# Fitting a minibinder to glutathione S-transferase

A glutamate stands out on this face of a bacterial glutathione S-transferase, a charged side chain amid alanines, valines and a proline. Our helical minibinder lies across it. Every structure and binding effect we discuss is computed, and none is measured.

Our target: MITIYGKRSSGNCYKLQLLLDQLGRDYRWVEVDSTQGETRTAEYLAKNPNGKVPLLELDDGRRLAESNAILCYLAEGTPLLPSDAWLRAQTLQWLFFEQYSHEPYIAVARFISLYLPADHSRQVELPKLHAQGAKALAVMEAHLVSHAWLAGDRYSIADIALYAYTHCAADGGFDLAVYPSVSAWLAHVKAQPGHSPLQH

Our starting binder: GDRLAPLGRVLERYAPRSGVAALFLRAFRAMRRKGRSDEEIVRLYVAFYEAFAYDPEPEDREFLRELREVLEALQ

Structure prediction before any mutation:
Amino acid sequence: MITIYGKRSSGNCYKLQLLLDQLGRDYRWVEVDSTQGETRTAEYLAKNPNGKVPLLELDDGRRLAESNAILCYLAEGTPLLPSDAWLRAQTLQWLFFEQYSHEPYIAVARFISLYLPADHSRQVELPKLHAQGAKALAVMEAHLVSHAWLAGDRYSIADIALYAYTHCAADGGFDLAVYPSVSAWLAHVKAQPGHSPLQH
Amino acid sequence: GDRLAPLGRVLERYAPRSGVAALFLRAFRAMRRKGRSDEEIVRLYVAFYEAFAYDPEPEDREFLRELREVLEALQ
């Protein structure tokens, strides 16, 4: 049985919950609260020197960090990661987009908005986070006008990766009603067999 | 008439010199083919403008200026 070290309310960890539930795979979940310093203990840093969640641990003791790398590993040999070289590259392209262009703005806006007081000094970051996150949503919207899914013509880990923080982006102050193709895509992802909700 | 023809013309003018305009032109044409309402398209392009006008790339500045003007006339 594989083990996920994660925080249930984290969008990055939610990527793995959603994938595993849709693959019908059993897994053990170990809750690790990064907001309480639990990823910075000597014990956790021995497992993941970068001190972050999620972390995958296999029965043989091998460990893999980075949510998008873990998605690739777990989806290998399934329909959710294409075997065709071009389609696989397009899937990876969206994973790198998620990691570099989307998550750093939308996830951070969510964190500030949900967990920090209204007078916290970081509230001043929101206008820039909103602009950069909206650029990512605009790229997604323009693509999804003409495509049902992000990579190719089928549901994949690209959709799982981008869904994780997009579907709860309103928590960070993004107005998804403005993006009708993104909104329709969110409903399509939610309708996929085995879909499970983000926990709070 | 075609209320959004001015928007389409700005997108077409700048698509050869702005990758953002080229992307937006393809999206605009797709939305029109699908029969999306003028109001929905204008609202979306106002949101697009606001996102990209925050610290714009030099090659997009003229496009974004003209985009703003046409969107103001349509609102």
């Amino acid at each position: 049985m594989i083990t996920i070290y994660g925080k249930r309310s984290s969008g990055n960890c939610y990527k793995l919950q959603l994938l595993l539930d849709q693959l019908g795979r059993d897994y053990r979940w170990v809750e690790v609260d990064s907001t309480q310093g639990e990823t910075r203990t000597a014990e956790y840093l021995a497992k993941n020197p970068n001190g972050k969640v999620p972390l995958l641990e296999l029965d043989d003791g091998r460990r893999l960090a980075e949510s998008n790398a873990i998605l690739c590993y777990l989806a290998e040999g399934t329909p959710l990661l294409p075997s065709d070289a071009w389609l696989r590259a397009q899937t990876l392209q969206w994973l790198f987009f998620e990691q570099y262009s989307h998550e750093p703005y939308i996830a951070v806006a969510r964190f500030i908005s949900l967990y920090l007081p209204a007078d916290h000094s970081r509230q001043v970051e929101l206008p820039k986070l909103h602009a950069q996150g909206a650029k990512a949503l605009a790229v997604m919207e323009a693509h999804l006008v003409s495509h049902a899914w992000l990579a190719g013509d089928r549901y994949s880990i690209a959709d799982i990766a981008l869904y994780a923080y997009t579907h709860c982006a309103a928590d960070g102050g993004f107005d998804l009603a403005v993006y009708p193709s993104v909104s329709a895509w969110l409903a399509h992802v939610k309708a996929q067999p085995g879909h499970s909700p983000l926990q709070h | 008439g075609d209320r959004l023809a001015p928007l389409g013309r700005v997108l077409e003018r700048y698509a050869p010199r702005s990758g953002v305009a080229a992307l937006f032109l393809r999206a605009f044409r797709a939305m029109r083919r699908k029969g999306r309402s003028d109001e929905e398209i204008v609202r979306l392009y106002v949101a697009f403008y606001e996102a990209f006008a925050y610290d714009p790339e030099p090659e997009d500045r003229e496009f974004l200026r003209e985009l703003r003007e046409v969107l103001e006339a349509l609102q």

That glutamate is Glu141; residues numbered above 75 always belong to the target. The binder's Arg36, in a loop, forms a salt bridge with it. Binder helix 2 covers Ala142 and Val145, while helix 3 stretches from Pro180 to Ala134 and Lys135. We compare each mutant with the parent, the best design so far.

## Leu44Trp

In our computational screen, Leu44Trp is predicted to weaken binding greatly. Leu44, on helix 3, nestles against Glu141, Val178 and Tyr179. With tryptophan there, the binder cannot be placed reliably, perhaps because the double ring is too large. We keep leucine.

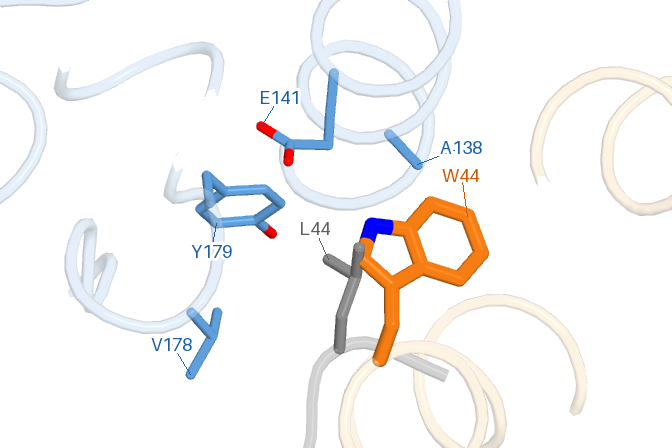
Leu44Trp, with the old side chain gray, the new one orange, and target residues Glu141, Val178 and Tyr179 blue. Dashes in these pictures mark polar contacts in a single prediction; a bond that most other predictions lack is treated as absent in the text.

## Arg36Ile/Phe52Trp

Arg36Ile/Phe52Trp greatly strengthens predicted binding. Ile36 gives up the salt bridge to Glu141 and a hydrogen bond to Ser181, but stays against Pro180. Trp52, on helix 3, meets Lys135 and Ala138 as phenylalanine does. Isoleucine may suit the nonpolar proline, and tryptophan may cover more of the lysine's hydrocarbon stem, though we cannot divide the credit. This mutant becomes the parent.

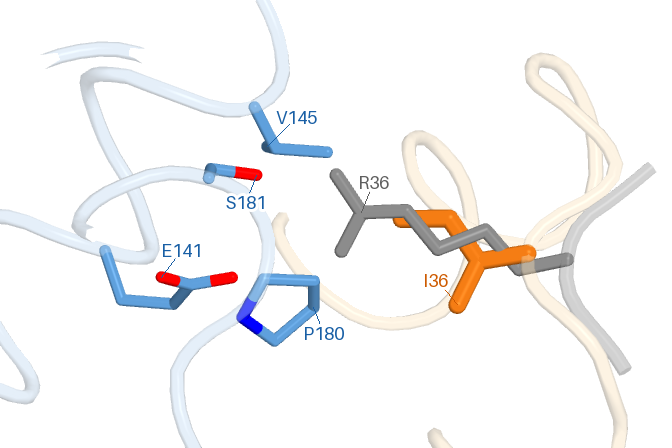
Arg36Ile beside target residues Glu141, Pro180 and Ser181.

## Val42Ile/Leu44Ala/Phe48Met

Relative to the parent, Val42Ile/Leu44Ala/Phe48Met is expected to bind far worse. Along the parent's helix 3, Leu44 touches Glu141 and Tyr179, Phe48 touches Ala138, and Val42 makes no lasting target contact. The mutant yields no dependable complex. Alanine may leave a hollow at position 44, but that change is not isolated. The parent stays.

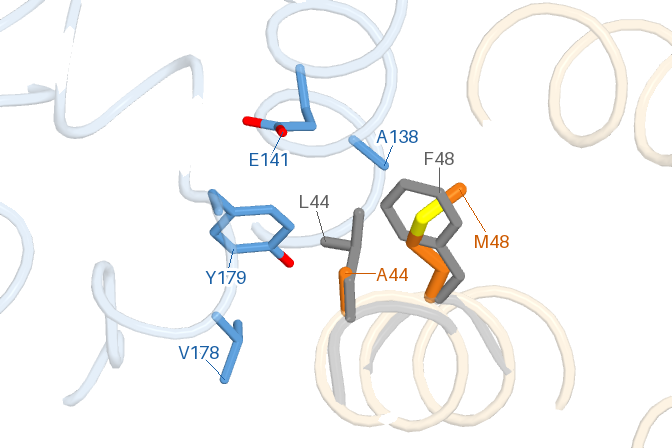
Leu44Ala/Phe48Met with target residues Ala138, Glu141 and Tyr179.

## Leu23Phe

The modelled grip of the Leu23Phe mutant tightens. From helix 2, leucine reaches only Ala142, whereas phenylalanine spreads over Ala138, Val139 and Ala142. A flat ring plausibly suits this low, nonpolar patch. Elsewhere, Ile36 gains Val145, while Met31 leaves Glu141 and Lys34 loses its hydrogen bond to the Val145 backbone. We carry Phe23 forward.

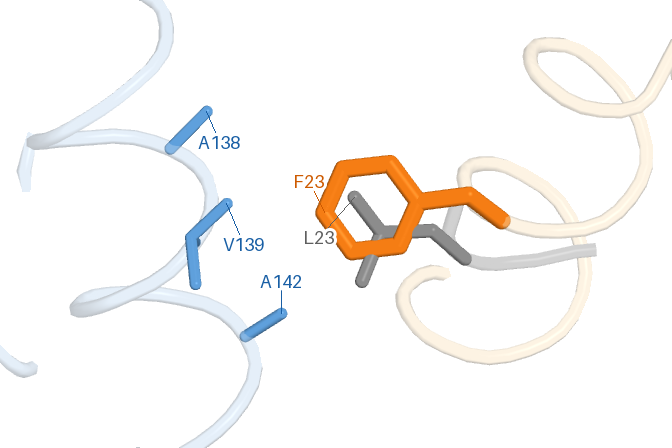
Leu23Phe facing target residues Ala138, Val139 and Ala142.

## Met31Trp

Introduced into this binder, Met31Trp is a major setback for predicted binding. Met31, on helix 2, rests on Val145. Tryptophan keeps that contact and adds packing and a hydrogen bond with Glu141, but Phe23 loses Ala138 and Ile36 loses Val145. Its bulk may unseat the neighbours, so we retain methionine.

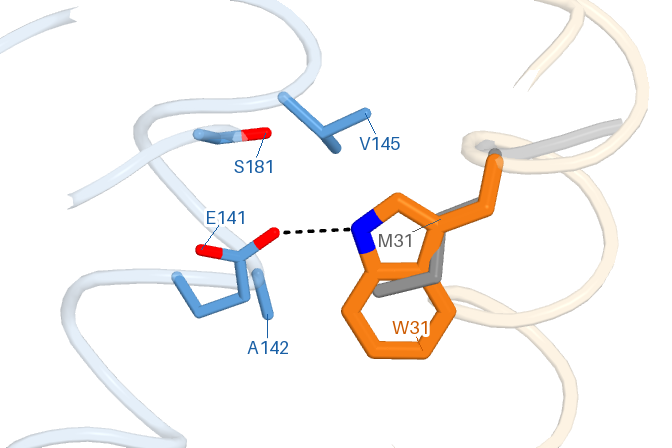
Met31Trp near target residues Glu141 and Val145.

## Ile36Phe

In our screen, Ile36Phe is predicted to leave binding about unchanged. Isoleucine touches Val145 and Pro180, and phenylalanine only Pro180. The loop seems to accept either nonpolar side chain against the proline. Ile36 stays.

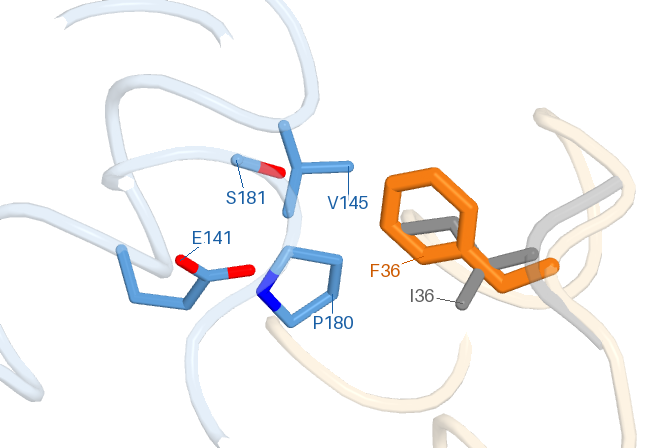
Ile36Phe beside target residues Val145 and Pro180.

## Ala51Leu

Ala51Leu sharply weakens computed binding. Ala51, on helix 3, sits against Ala134, and with leucine no convincing complex emerges. Facing alanines let helices approach closely, so a longer side chain may wedge them apart. We keep alanine.

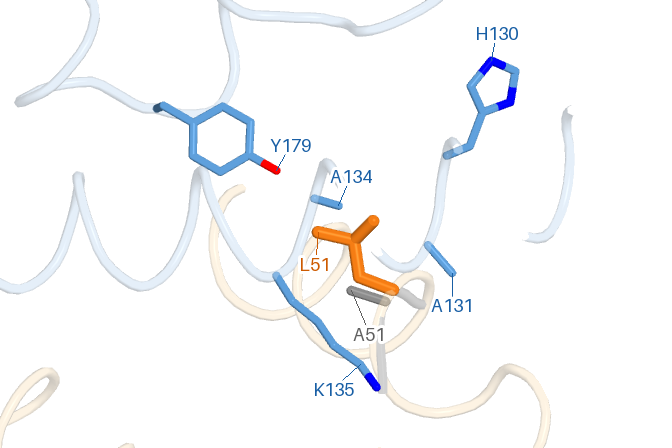
Ala51Leu laid onto the parent's pose, near target residues Ala131, Ala134 and Lys135.

## Met31Leu/Leu44His

Compared with the parent, Met31Leu/Leu44His is predicted to bind much worse. Both Met31, against Val145, and Leu44, against Glu141 and Tyr179, are replaced, and the binder's position becomes uncertain. Polar histidine may fit leucine's niche poorly, although either change could be responsible. Neither is kept.

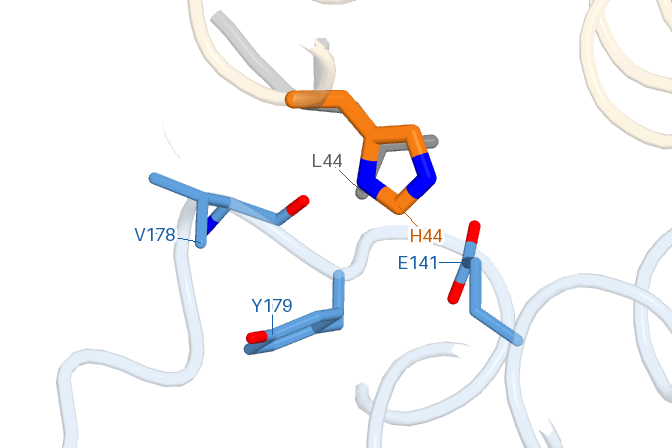
Leu44His among target residues Glu141, Val178 and Tyr179.

## Ala30His/Arg43Trp

The predicted grip of Ala30His/Arg43Trp loosens considerably. In the parent, Ala30 on helix 2 lies against Val145, and Arg43 on helix 3 just grazes Val178. The new rings may crowd this end of the interface, but we have no trustworthy arrangement to inspect. The parent stands.

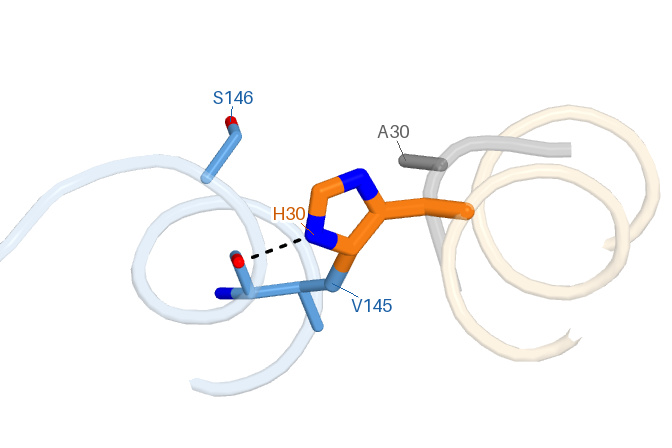
Ala30His next to target residues Val145 and Ser146.

## Ala47Val/Trp52Phe/Glu69Arg

In this binder, Ala47Val/Trp52Phe/Glu69Arg is a large setback for modelled binding. On helix 3, Val47 presses on Val178 and Tyr179, which alanine only brushes. Phe52 keeps Lys135 but loses Ala138; Phe23 also loses Ala138, and Leu44 loses Tyr179. Position 69, on helix 4, has no steady target partner either way. The smaller ring or the added bulk at 47 could disturb the fit, and we discard all three changes.

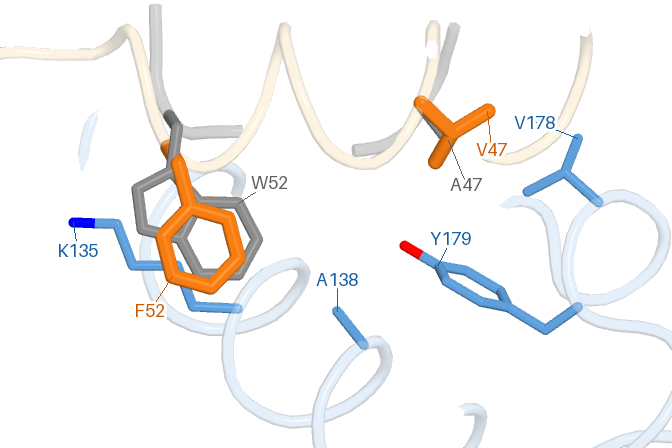
Ala47Val/Trp52Phe with target residues Lys135, Ala138, Val178 and Tyr179.

## Ala30Phe

Our screen predicts that Ala30Phe weakens binding severely. Replacing the methyl group against Val145 with a large aromatic side chain leaves the binder without a clear placement. This change comes alone, suggesting that position 30 has little spare room. Alanine remains.

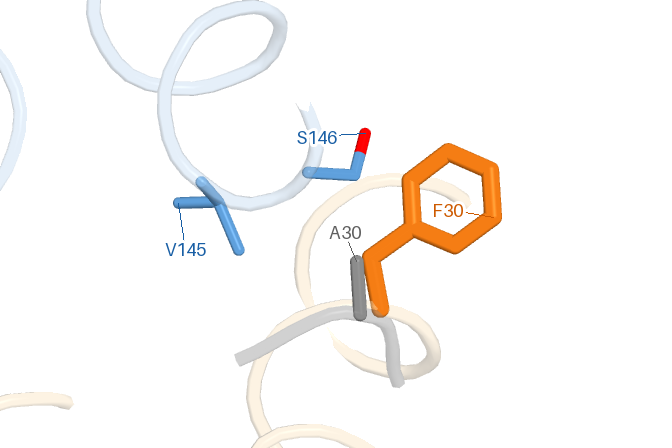
Ala30Phe next to target residues Val145 and Ser146.

## Met31Val/Ala47Val/Ala51Trp

Met31Val/Ala47Val/Ala51Trp greatly weakens expected binding. It shortens the side chain on Val145 and enlarges those near Val178, Tyr179 and Ala134, and no reliable complex results. Crowding by Trp51 would agree with Ala51Leu, though the valines may contribute. We keep the parent.

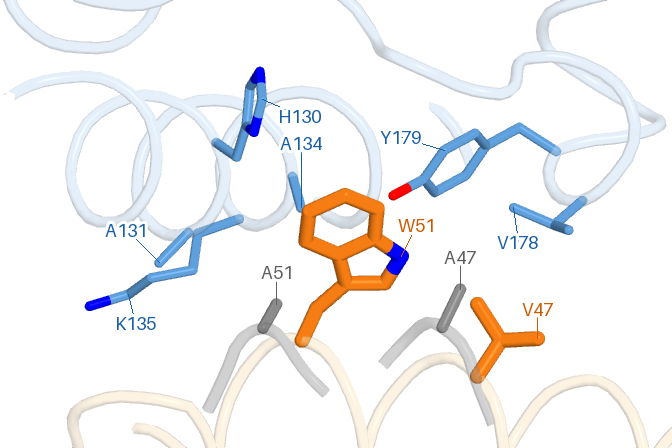
Ala47Val/Ala51Trp near target residues Ala131, Ala134, Val178 and Tyr179.

## Ala51Leu/Trp52Gln/Tyr54Phe

Relative to the parent, Ala51Leu/Trp52Gln/Tyr54Phe is computed to bind far worse. It removes the ring on Lys135 and Ala138, and the hydroxyl of Tyr54, a loop residue lying on Pro127, Lys128 and Ala131. The new contacts are unresolved. Since Ala51Leu is damaging alone, we learn little about its companions and adopt none of the three.

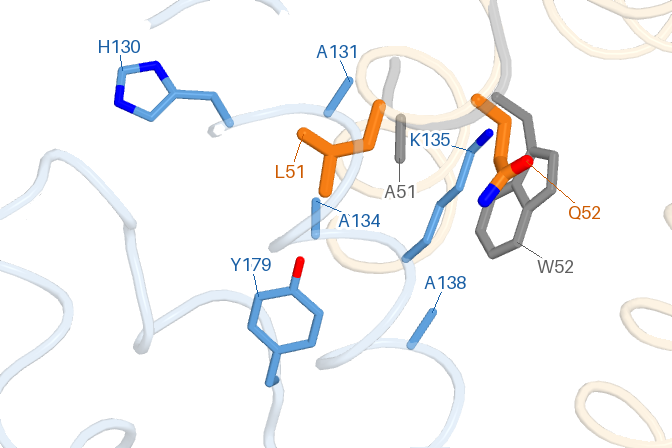
Ala51Leu/Trp52Gln laid onto the parent's pose, with target residues Ala134, Lys135 and Ala138.

## Phe23Val/Ala30Met/Tyr54His

The modelled hold of Phe23Val/Ala30Met/Tyr54His loosens drastically, and its placement is unclear. Valine may cover less of the patch around Ala142, methionine may crowd Val145, and histidine offers Pro127 and Lys128 a smaller ring. We cannot separate these possibilities, and the parent stays.

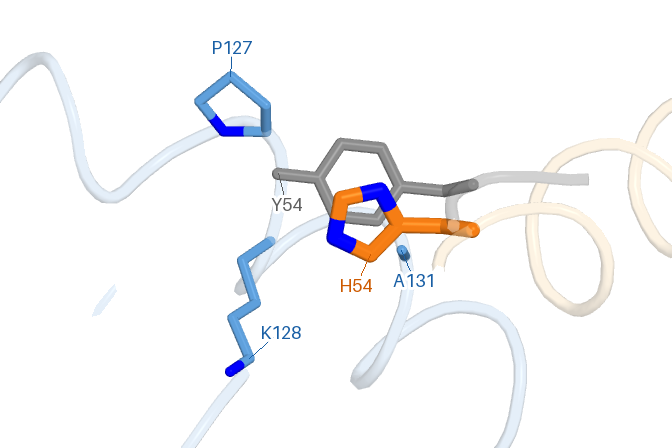
Tyr54His beside target residues Pro127, Lys128 and Ala131.

## Met31Arg/Phe48Ile/Tyr54Glu

Introduced together, Met31Arg/Phe48Ile/Tyr54Glu is a heavy setback for predicted binding. Arginine near Glu141 and glutamate near Lys128 look complementary, yet no credible complex appears. Losing methionine from Val145, phenylalanine from Ala138 and tyrosine from the Pro127 patch may cost more than exposed charges repay. We leave these changes behind.

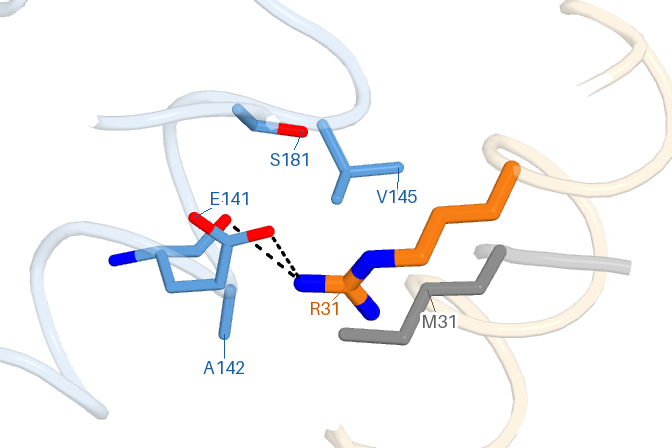
Met31Arg near target residues Glu141 and Val145.

## Ala27Leu/Phe48Met/Ala73Arg

In our screen, Ala27Leu/Phe48Met/Ala73Arg is predicted to strengthen binding. Leu27, on helix 2, settles onto Ala142, which alanine only skims. Met48 preserves the contact with Ala138, and position 73, on helix 4, still has no stable target contact. Met31 shifts from Val145 to Pro180 and Ala51 gains Ala131, while Phe23 loses Val139 and Ile36 loses Val145. Leucine filling a gap is a plausible explanation, but it is not tested alone. This mutant becomes the parent.

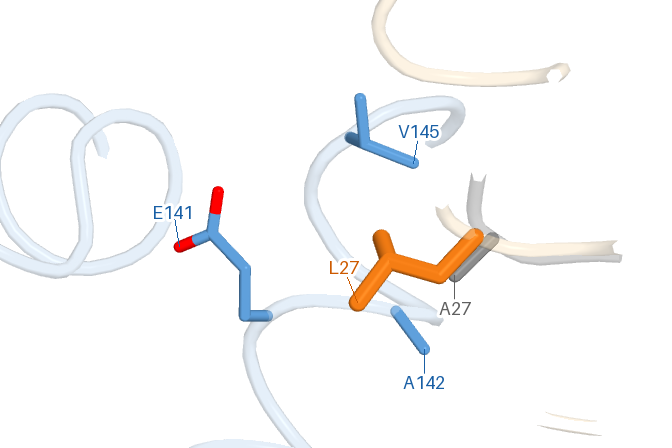
Ala27Leu facing target residues Glu141, Ala142 and Val145.

## Leu27Ala/Ile36Pro/Ala47Leu

Leu27Ala/Ile36Pro/Ala47Leu greatly weakens predicted binding. Ala27 scarcely reaches Ala142, and both position 36 and Met31 let go of Pro180, perhaps because proline reshapes the loop. Leu47 now leans on Val178 and Phe23 regains Val139, apparently without making up the difference. We retain the parent.

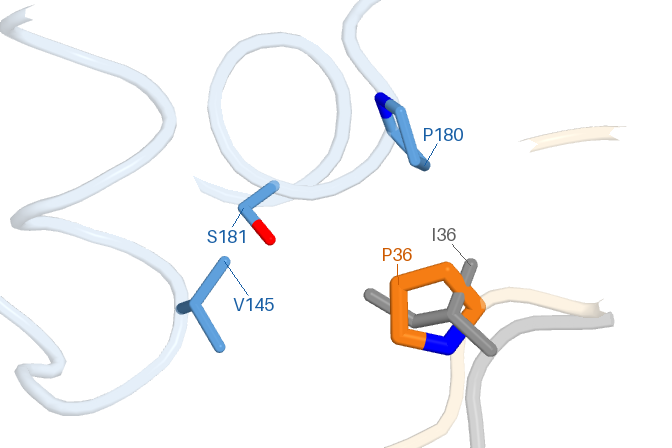
Ile36Pro beside target residues Val145, Pro180 and Ser181.

## Leu23Phe/Ala27Leu/Arg36Ile/Phe48Met/Phe52Trp/Ala73Arg

These accumulated changes give our best design, which has a confidently modelled interface and is predicted to bind far better than the start.

Its sequence: GDRLAPLGRVLERYAPRSGVAAFFLRLFRAMRRKGISDEEIVRLYVAMYEAWAYDPEPEDREFLRELREVLERLQ

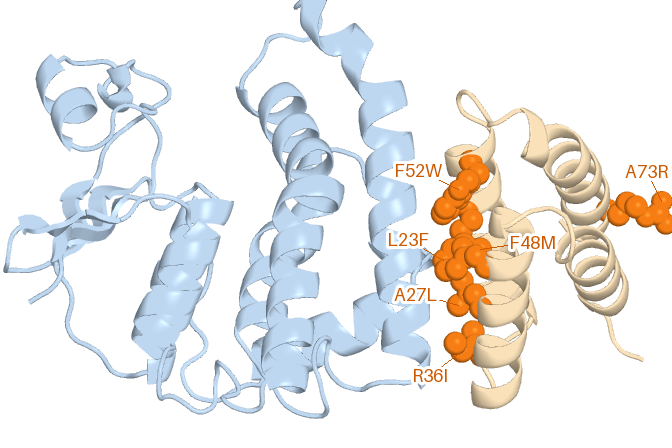
The final complex, with the target pale blue, the binder pale orange and side chains that differ from the start as orange spheres.

So what does this target want? The predictions favor nonpolar coverage of its small side chains: an aromatic ring at binder position 23 over Ala138 and Ala142, and leucine at 44 against Tyr179. They also favor the combinations that put Leu27 on Ala142, Met48 on Ala138 and Trp52 across Lys135 and Ala138. At one end, Met31 and Ile36 meet Pro180 and Lys34 rests on Val145, with phenylalanine also tolerated at 36. At the other, Tyr54 covers Pro127, Lys128 and Ala131, although its own contribution is never isolated.

The predictions disfavor bulky replacements for Ala30 and Ala51, and tryptophan at 31 or 44. Larger residues at 47 and proline at 36 also fare badly, though only tested alongside other changes. As for the conspicuous Glu141, the favored design makes no salt bridge or hydrogen bond to it, relying instead on a close, largely nonpolar fit to the surface around it.